Interviewer: The target is an ABC-type transport auxiliary lipoprotein family protein from Helicobacter: MRQILFLGISAILFAGCFSKQIQEQNKYEIYTPLNNKECQKYITISYLGIEVAQKINSTKIAYKENNNKLEYFAKNKWASNLQDMLEITLNKIAKNNCIALSDNNSPESMKLKVLDLYFDESSNKAVFNAILELGERQIWIAKHTKVEEGDFSKIINALNSTINSGLDEALGEI

The starting minibinder is: SLERIRERIRSVSEEDQAEFREQLRQVVQASSDEDELNKRLAELEKRFAGNPPLAEAVKRVKFAIWANDVEEVLERILQ

Structure prediction before any mutation:
Amino acid sequence: MRQILFLGISAILFAGCFSKQIQEQNKYEIYTPLNNKECQKYITISYLGIEVAQKINSTKIAYKENNNKLEYFAKNKWASNLQDMLEITLNKIAKNNCIALSDNNSPESMKLKVLDLYFDESSNKAVFNAILELGERQIWIAKHTKVEEGDFSKIINALNSTINSGLDEALGEI
Amino acid sequence: SLERIRERIRSVSEEDQAEFREQLRQVVQASSDEDELNKRLAELEKRFAGNPPLAEAVKRVKFAIWANDVEEVLERILQ
């Protein structure tokens, strides 16, 4: 295997121009808009919370280059812990679907289990897998969204879209 | 992921490999931050549209920069 060695050139190139750029971190949030829907009635559900898989429950944004290895972007982070952001998102999407999440003892209960959230580099898709547990019923969420060409914000847009559409579709079935 | 970039570069002529490294070096030198680097890399990818292995290599450099330290990626590619 042939390689060209330019060790001195590499050291010179990095000494000044990139030090500030290398140290920057970008912070992203999950954006979930509230709709203008006026609900005639709300469905009240006992909210049991969110469980997020440990592998993604942090400020790290996950990706895969193949199915066997989960990796994380070095310079691009969630603005807060994923579970905290998903709690906000879930409440907004429940409101958009006329669902009142309550601590009250309702006959029906709900828990969200988040299994996967990552960018799949090989297929260029954002992937969101979750289970919405509703009493004894399970609604499986398996959504993916193709990432548009562009900068890193396009990956974030696809992750947001996949989360929002997956949860909206599942909650709309109630 | 750096191995995939090296494979794409190695699959073309030595003349094309040298041109790729020089063009990439120029993009790095001209860029003052990551946003500018990303824009110039997108233009570089289009410049190599006629050489698909090198266009793919640029696309993978863009991803590697998002995933890893920029300095490490560029050092490993420009060597």
């Amino acid at each position: 295997m042939r390689q060209i060695l330019f060790l001195g050139i590499s050291a010179i190139l990095f000494a000044g121009c990139f030090s500030k750029q290398i140290q920057e971190q970008n912070k992203y949030e999950i954006y979930t808009p509230l709709n203008n829907k006026e609900c005639q009635k709300y469905i009240t559900i006992s909210y049991l919370g969110i469980e997020v898989a440990q592998k993604i429950n942090s400020t790290k944004i996950a990706y895969k280059e193949n199915n066997n290895k989960l990796e994380y972007f070095a310079k691009n982070k969630w603005a807060s812990n994923l579970q905290d952001m998903l709690e906000i998102t879930l409440n907004k999407i429940a409101k958009n679907n006329c669902i009142a999440l309550s601590d009250n003892n309702s006959p029906e209960s709900m828990k969200l289990k988040v299994l996967d959230l990552y960018f799949d580099e090989s297929s260029n898709k954002a992937v969101f897998n979750a289970i919405l547990e509703l009493g004894e019923r399970q609604i499986w969420i398996a959504k993916h969204t193709k990432v548009e060409e562009g900068d890193f914000s396009k990956i974030i847009n696809a992750l947001n879209s996949t989360i929002n559409s997956g949860l909206d579709e599942a909650l709309g079935e109630i | 992921s750096l191995e995939r970039i090296r494979e794409r570069i190695r699959s073309v002529s030595e003349e094309d490999q040298a041109e790729f490294r020089e063009q990439l070096r120029q993009v790095v030198q001209a860029s003052s931050d990551e946003d500018e680097l990303n824009k110039r890399l997108a233009e570089l990818e289009k410049r190599f549209a006629g050489n698909p292995p090198l266009a793919e290599a640029v696309k993978r450099v863009k991803f590697a920069i998002w995933a890893n330290d920029v300095e490490e990626v560029l050092e490993r590619i420009l060597q």

Designer: Every structure and binding outcome here is a computed prediction, not a measurement.

Interviewer: Does the D69->K candidate gain or lose affinity compared with the starting design?

Designer: It is predicted to gain, and becomes the parent. D69, in the binder's fifth helix, has no steady partner. Lysine forms salt bridges with target E65 and E71 and hydrogen-bonds to target Y63, so positive charge seems to suit this acidic patch. The binder also shifts, pairing its K59 and R60 with target E149 and E65, while its V28 leaves target F18.

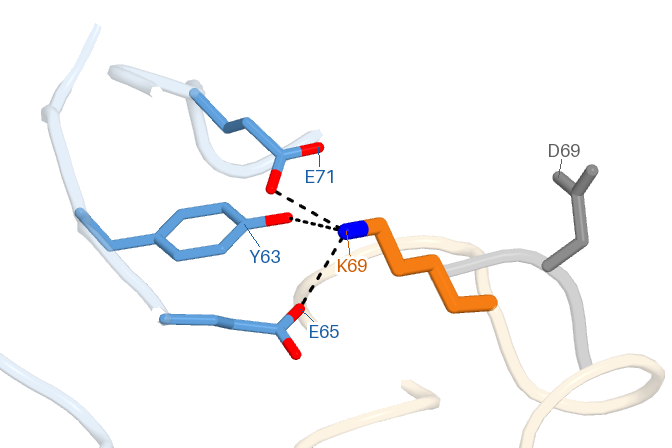
D69->K near target Y63, E65 and E71, with the old side chain gray, the new one orange and target residues blue. Throughout, dashed lines are the polar contacts of just the one model drawn; the text counts only contacts that most of the models share.

Interviewer: Is the interaction likely to be reinforced by K69->R?

Designer: No, likely undermined, so lysine stays. Arginine keeps the bridge to target E65 but loses E71 and Y63, and binder R60 lets go of target E121. Charge alone appears insufficient; the broader guanidinium group may fit less well.

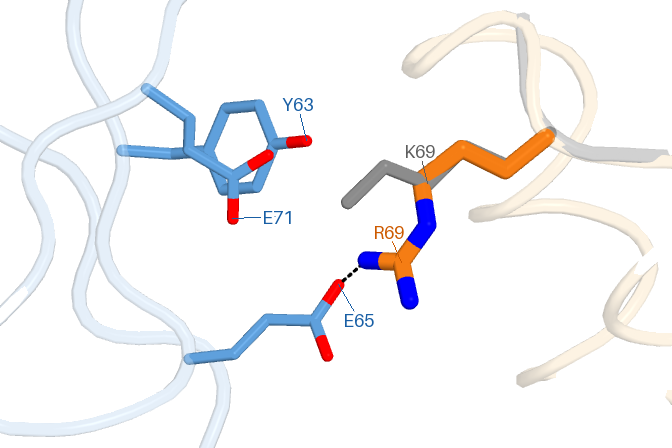
K69->R beside target Y63, E65 and E71.

Interviewer: Is binding diminished with E45->R/R60->E/F63->M/A67->F?

Designer: Yes, sharply in the prediction, and no reliable bound arrangement emerges. In the parent's fourth helix, R60 pairs with target E65 and E121, F63 nestles among target Y63, E65, F73, F119 and E121, and A67 rests against target Y63. Charge reversal, a lost ring or crowding could each hurt, masking any effect of position 45 in the third helix.

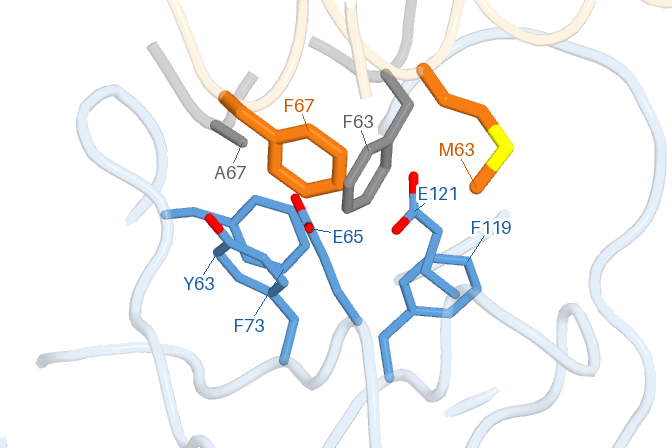
F63->M and A67->F with target Y63, F73 and F119.

Interviewer: Does W66->Y/A67->M/N68->D/K69->F gain or lose affinity?

Designer: It is predicted to lose heavily, with no dependable docking. The parent's W66, in the fourth helix, lies against target F73, D151, F152 and I155. This candidate shrinks that ring, enlarges A67, charges a loop residue and removes K69's charge, so I can't single out a cause.

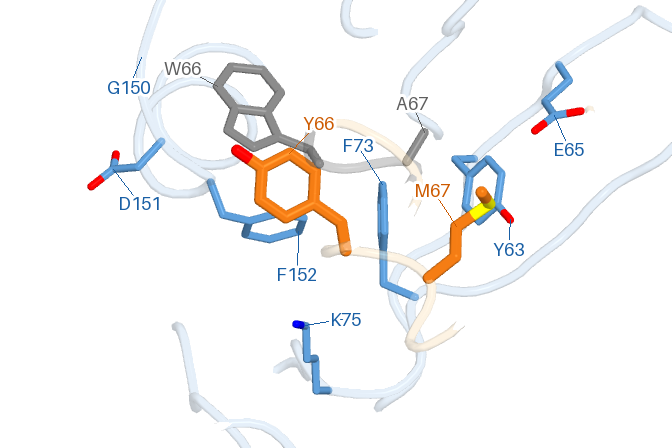
W66->Y and A67->M with target Y63, F73 and F152.

Interviewer: Is K69->H likely to reinforce the interaction?

Designer: No, likely to undermine it. Histidine only grazes target Y63 and E71, and the salt bridges disappear. Being shorter and mostly neutral, it probably cannot stand in for lysine.

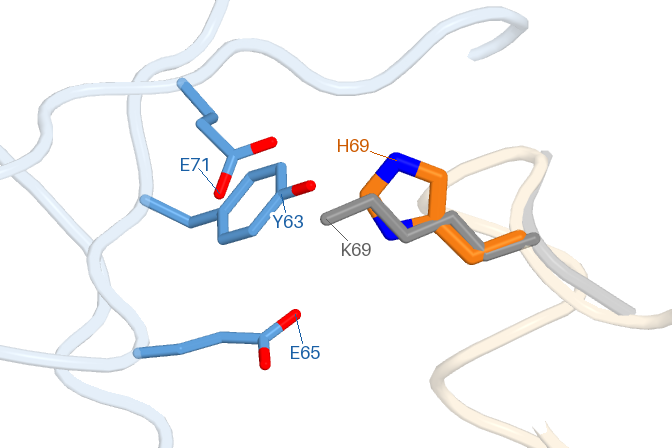
K69->H near target Y63, E65 and E71.

Interviewer: Does R4->T/E34->D/K59->L/F63->H diminish binding?

Designer: Yes, the model predicts a large loss and cannot place the binder with confidence. In the parent, R4 has no steady partner, E34 pairs with target K75, and K59 with target E149. Losing K59's charge or putting polar histidine into F63's aromatic surroundings could be responsible.

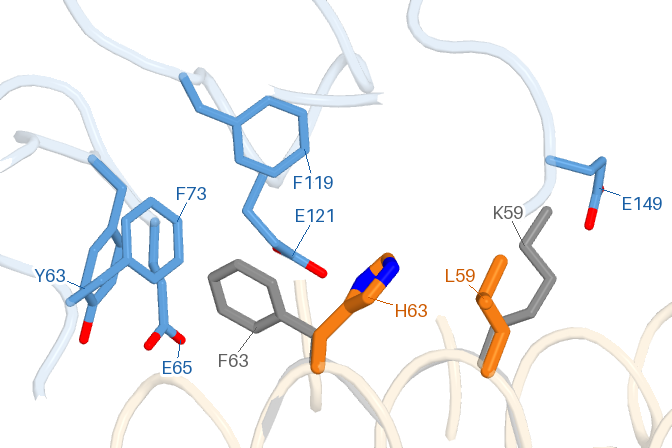
F63->H and K59->L with target F73, F119 and E149.

Interviewer: Does affinity rise or fall with S1->K/K59->R/F63->T?

Designer: Predicted affinity falls steeply, again without a trustworthy complex. Binder S1 only brushes target E121, and arginine preserves the charge at 59. I suspect threonine is too small to replace F63's ring, though that substitution isn't isolated.

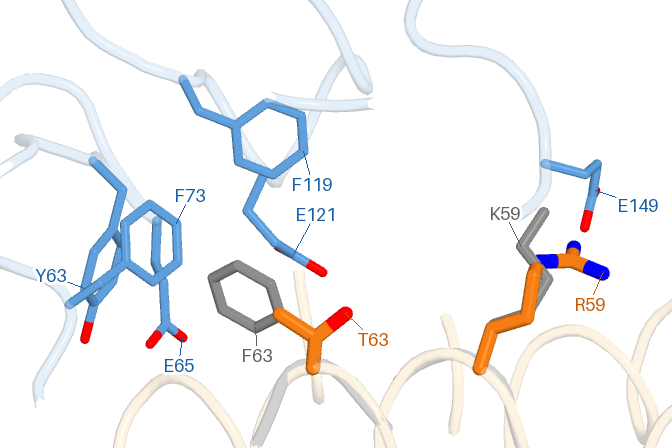
F63->T and K59->R with target F73, F119 and E149.

Interviewer: Is the interaction likely reinforced by E34->M/R60->Q/K69->T?

Designer: No, likely undermined. Position 34, in the third helix, trades its salt bridge with target K75 for contact with target I22. Q60 finds no steady partner, and T69 merely skims K75. The new hydrophobic contact apparently cannot offset the lost charge pairs.

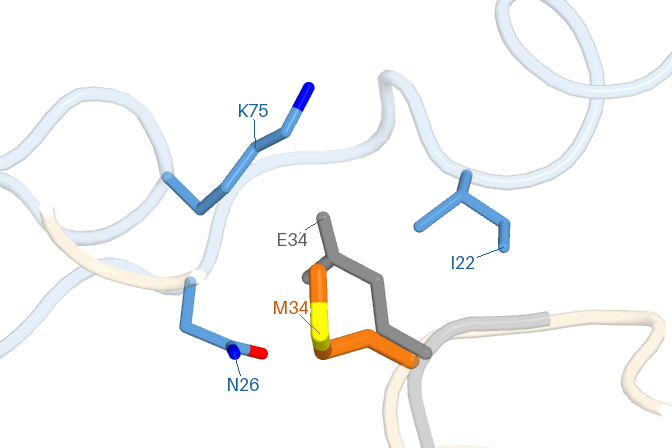
E34->M with target I22 and K75.

Interviewer: Is binding diminished with E75->Q/Q79->F?

Designer: No, it is predicted to be about the same, and the parent stays. Position 75, in the fifth helix, has no lasting contact either way. The terminal F79 gains contact with target I9, with no evident benefit.

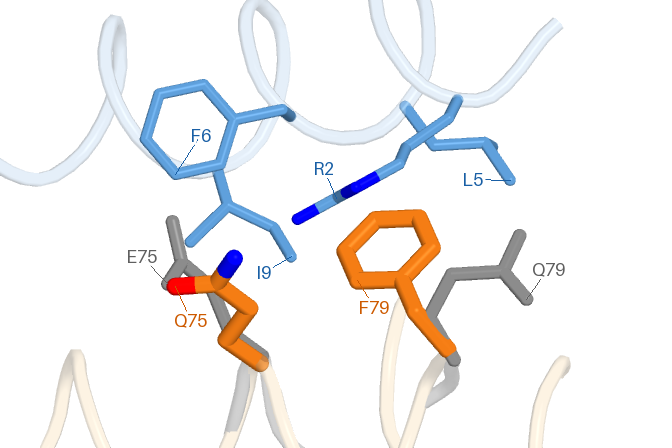
Q79->F and E75->Q, with target L5, F6 and I9.

Interviewer: Does F63->N/K69->E gain or lose affinity?

Designer: It is predicted to lose a great deal, and no convincing complex forms. Asparagine removes the ring that meets target F73 and F119, while glutamate puts negative charge where lysine paired with target E65 and E71. Both plausibly contribute.

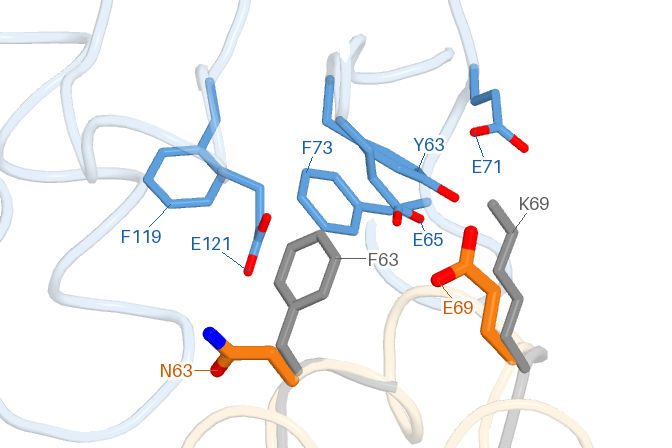
F63->N and K69->E with target E65, E71, F73 and F119.

Interviewer: Is E45->R/N68->G/E75->Q likely to reinforce the interaction?

Designer: Yes, likely reinforced, and this becomes the parent. Binder E45 sits near a like charge, target E149; arginine turns that into a salt bridge. Loop position 68 still only grazes target A74, and Q75 has no steady partner. As the binder shifts, its R4 gains target E121 and its R60 loses target E65. The charge reversal is the likeliest explanation, but it isn't tested alone.

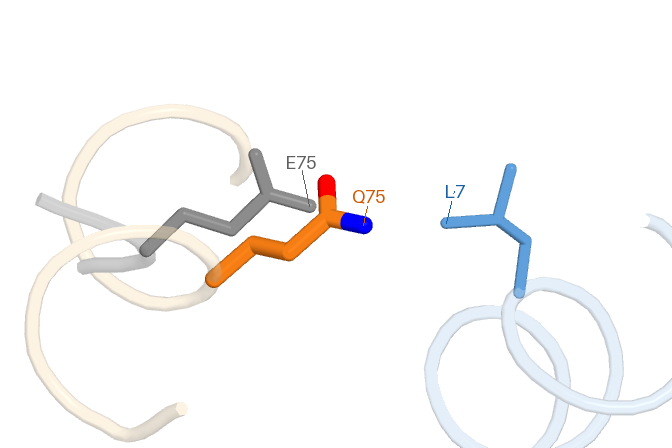
E75->Q with target L7.

Interviewer: Is binding diminished with E34->D/A42->N?

Designer: No, it is predicted to be enhanced, and both substitutions carry forward. The shorter D34 keeps the bridge to target K75, and N42, also in the third helix, now just reaches target D151. Binder K62 gains a bridge to D151 and R60 regains target E65, while R4 and R60 release target E121. That rearrangement may matter more than either side chain's own contacts.

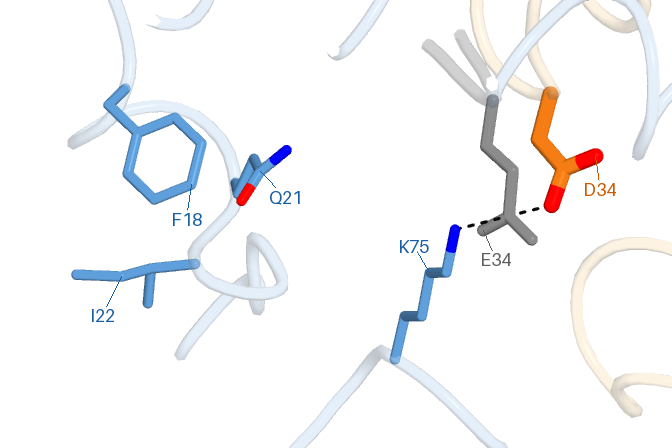
E34->D with target F18, I22 and K75.

Interviewer: Does D33->N/N38->D/A64->G/Q79->F gain or lose affinity?

Designer: It gains in the prediction, becoming the parent. Previously unengaged, loop position 33 now meets target F18, and terminal position 79 meets target L5. G64, like the alanine before it, has no steady partner. In the third helix, D38 swaps a hydrogen bond to target D151 for an unfavorable like-charge approach, but binder N42 now hydrogen-bonds there. These mixed contacts don't reveal which substitution helps.

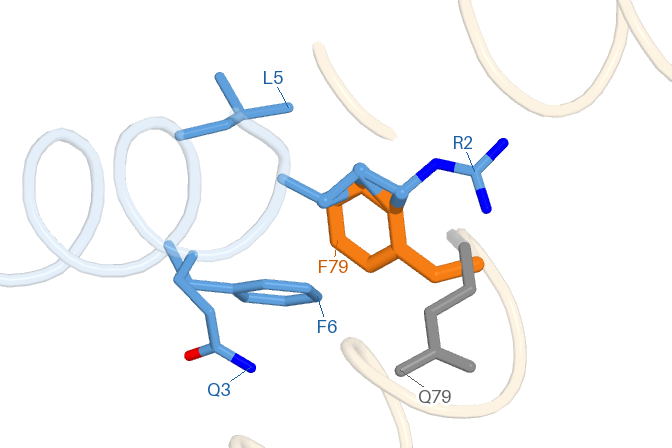
Q79->F with target Q3, L5 and F6.

Interviewer: Is the interaction likely reinforced by I5->V/F63->L/W66->Y/F79->Q?

Designer: No, likely undermined, so the parent stays. Leucine at 63 loses target E65 and F119, Q79 loses target L5, and binder K69 slips from target Y63 and E65. Position 5 stays uninvolved. Y66 keeps tryptophan's contacts and adds a hydrogen bond to target F152's backbone, so the losses elsewhere look more responsible.

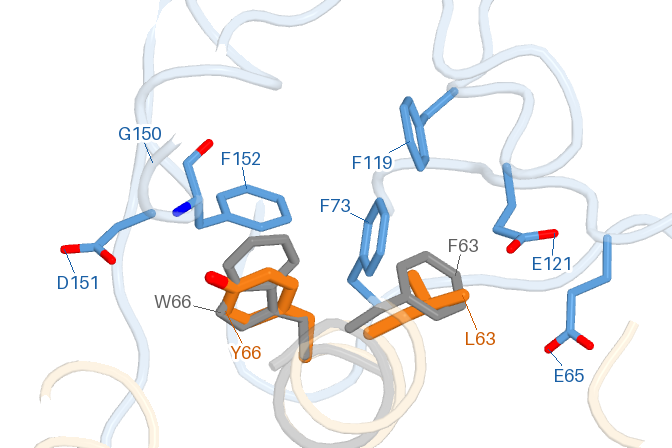
W66->Y and F63->L with target F73, F119 and F152.

Interviewer: Does K69->E/F79->L diminish binding?

Designer: Yes, predicted binding is diminished, and neither substitution is kept. E69 faces target E65 and E71 with like charge, while position 79 moves from target L5 to F6. Repulsion replacing salt bridges is the probable cause.

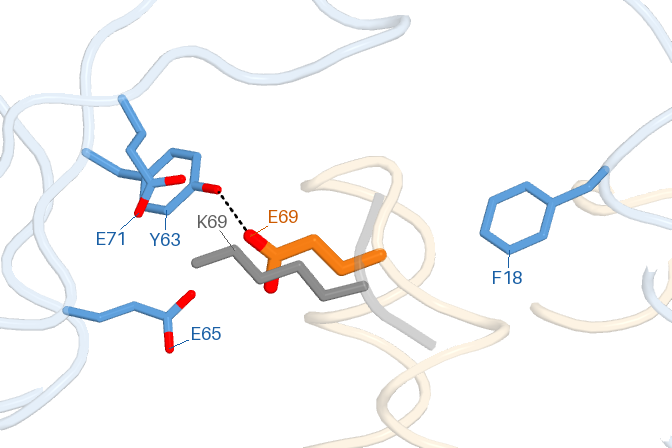
K69->E beside target Y63, E65 and E71.

Interviewer: Which design is best overall?

Designer: The parent formed by D33->N/N38->D/A64->G/Q79->F, which has a confidently modelled interface and is predicted to bind far better than the start: SLERIRERIRSVSEEDQAEFREQLRQVVQASSNDDELDKRLNELRKRFAGNPPLAEAVKRVKFGIWAGKVEEVLQRILF

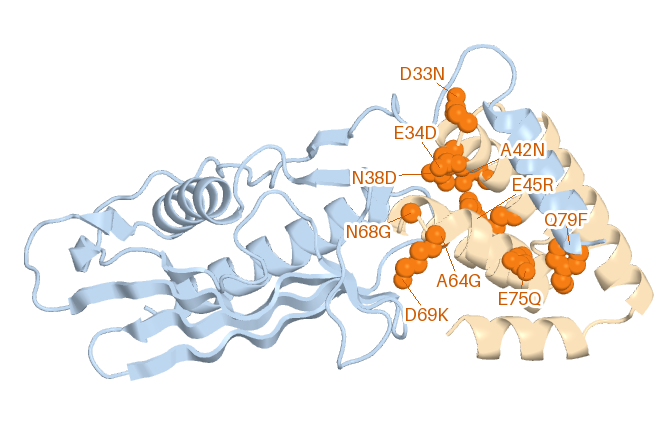
The final complex, target pale blue and binder pale orange, with side chains that differ from the start as orange spheres.

Interviewer: What does this target want from a binder?

Designer: The predictions favor an aromatic core surrounded by positive charge. Binder F63 meets target Y63, F73 and F119; every candidate replacing it fares worse, though always with other substitutions. W66 lays a large ring against target F73, F152 and I155, and small A67 fits against target Y63.

Lysine at 69 has the clearest support, reaching target Y63, E65 and E71 and outperforming aspartate, arginine and histidine. Binder R45, R60 and K62 complement target E149, E65 and D151, with N42 hydrogen-bonding to D151 and acidic D35 pairing with target K75. The peripheral contacts of N33 and F79 are of less certain value.

The predictions argue against smaller or polar residues at 63, against acidic or neutral ones at 69, and, more tentatively, against removing the positive charge at 60.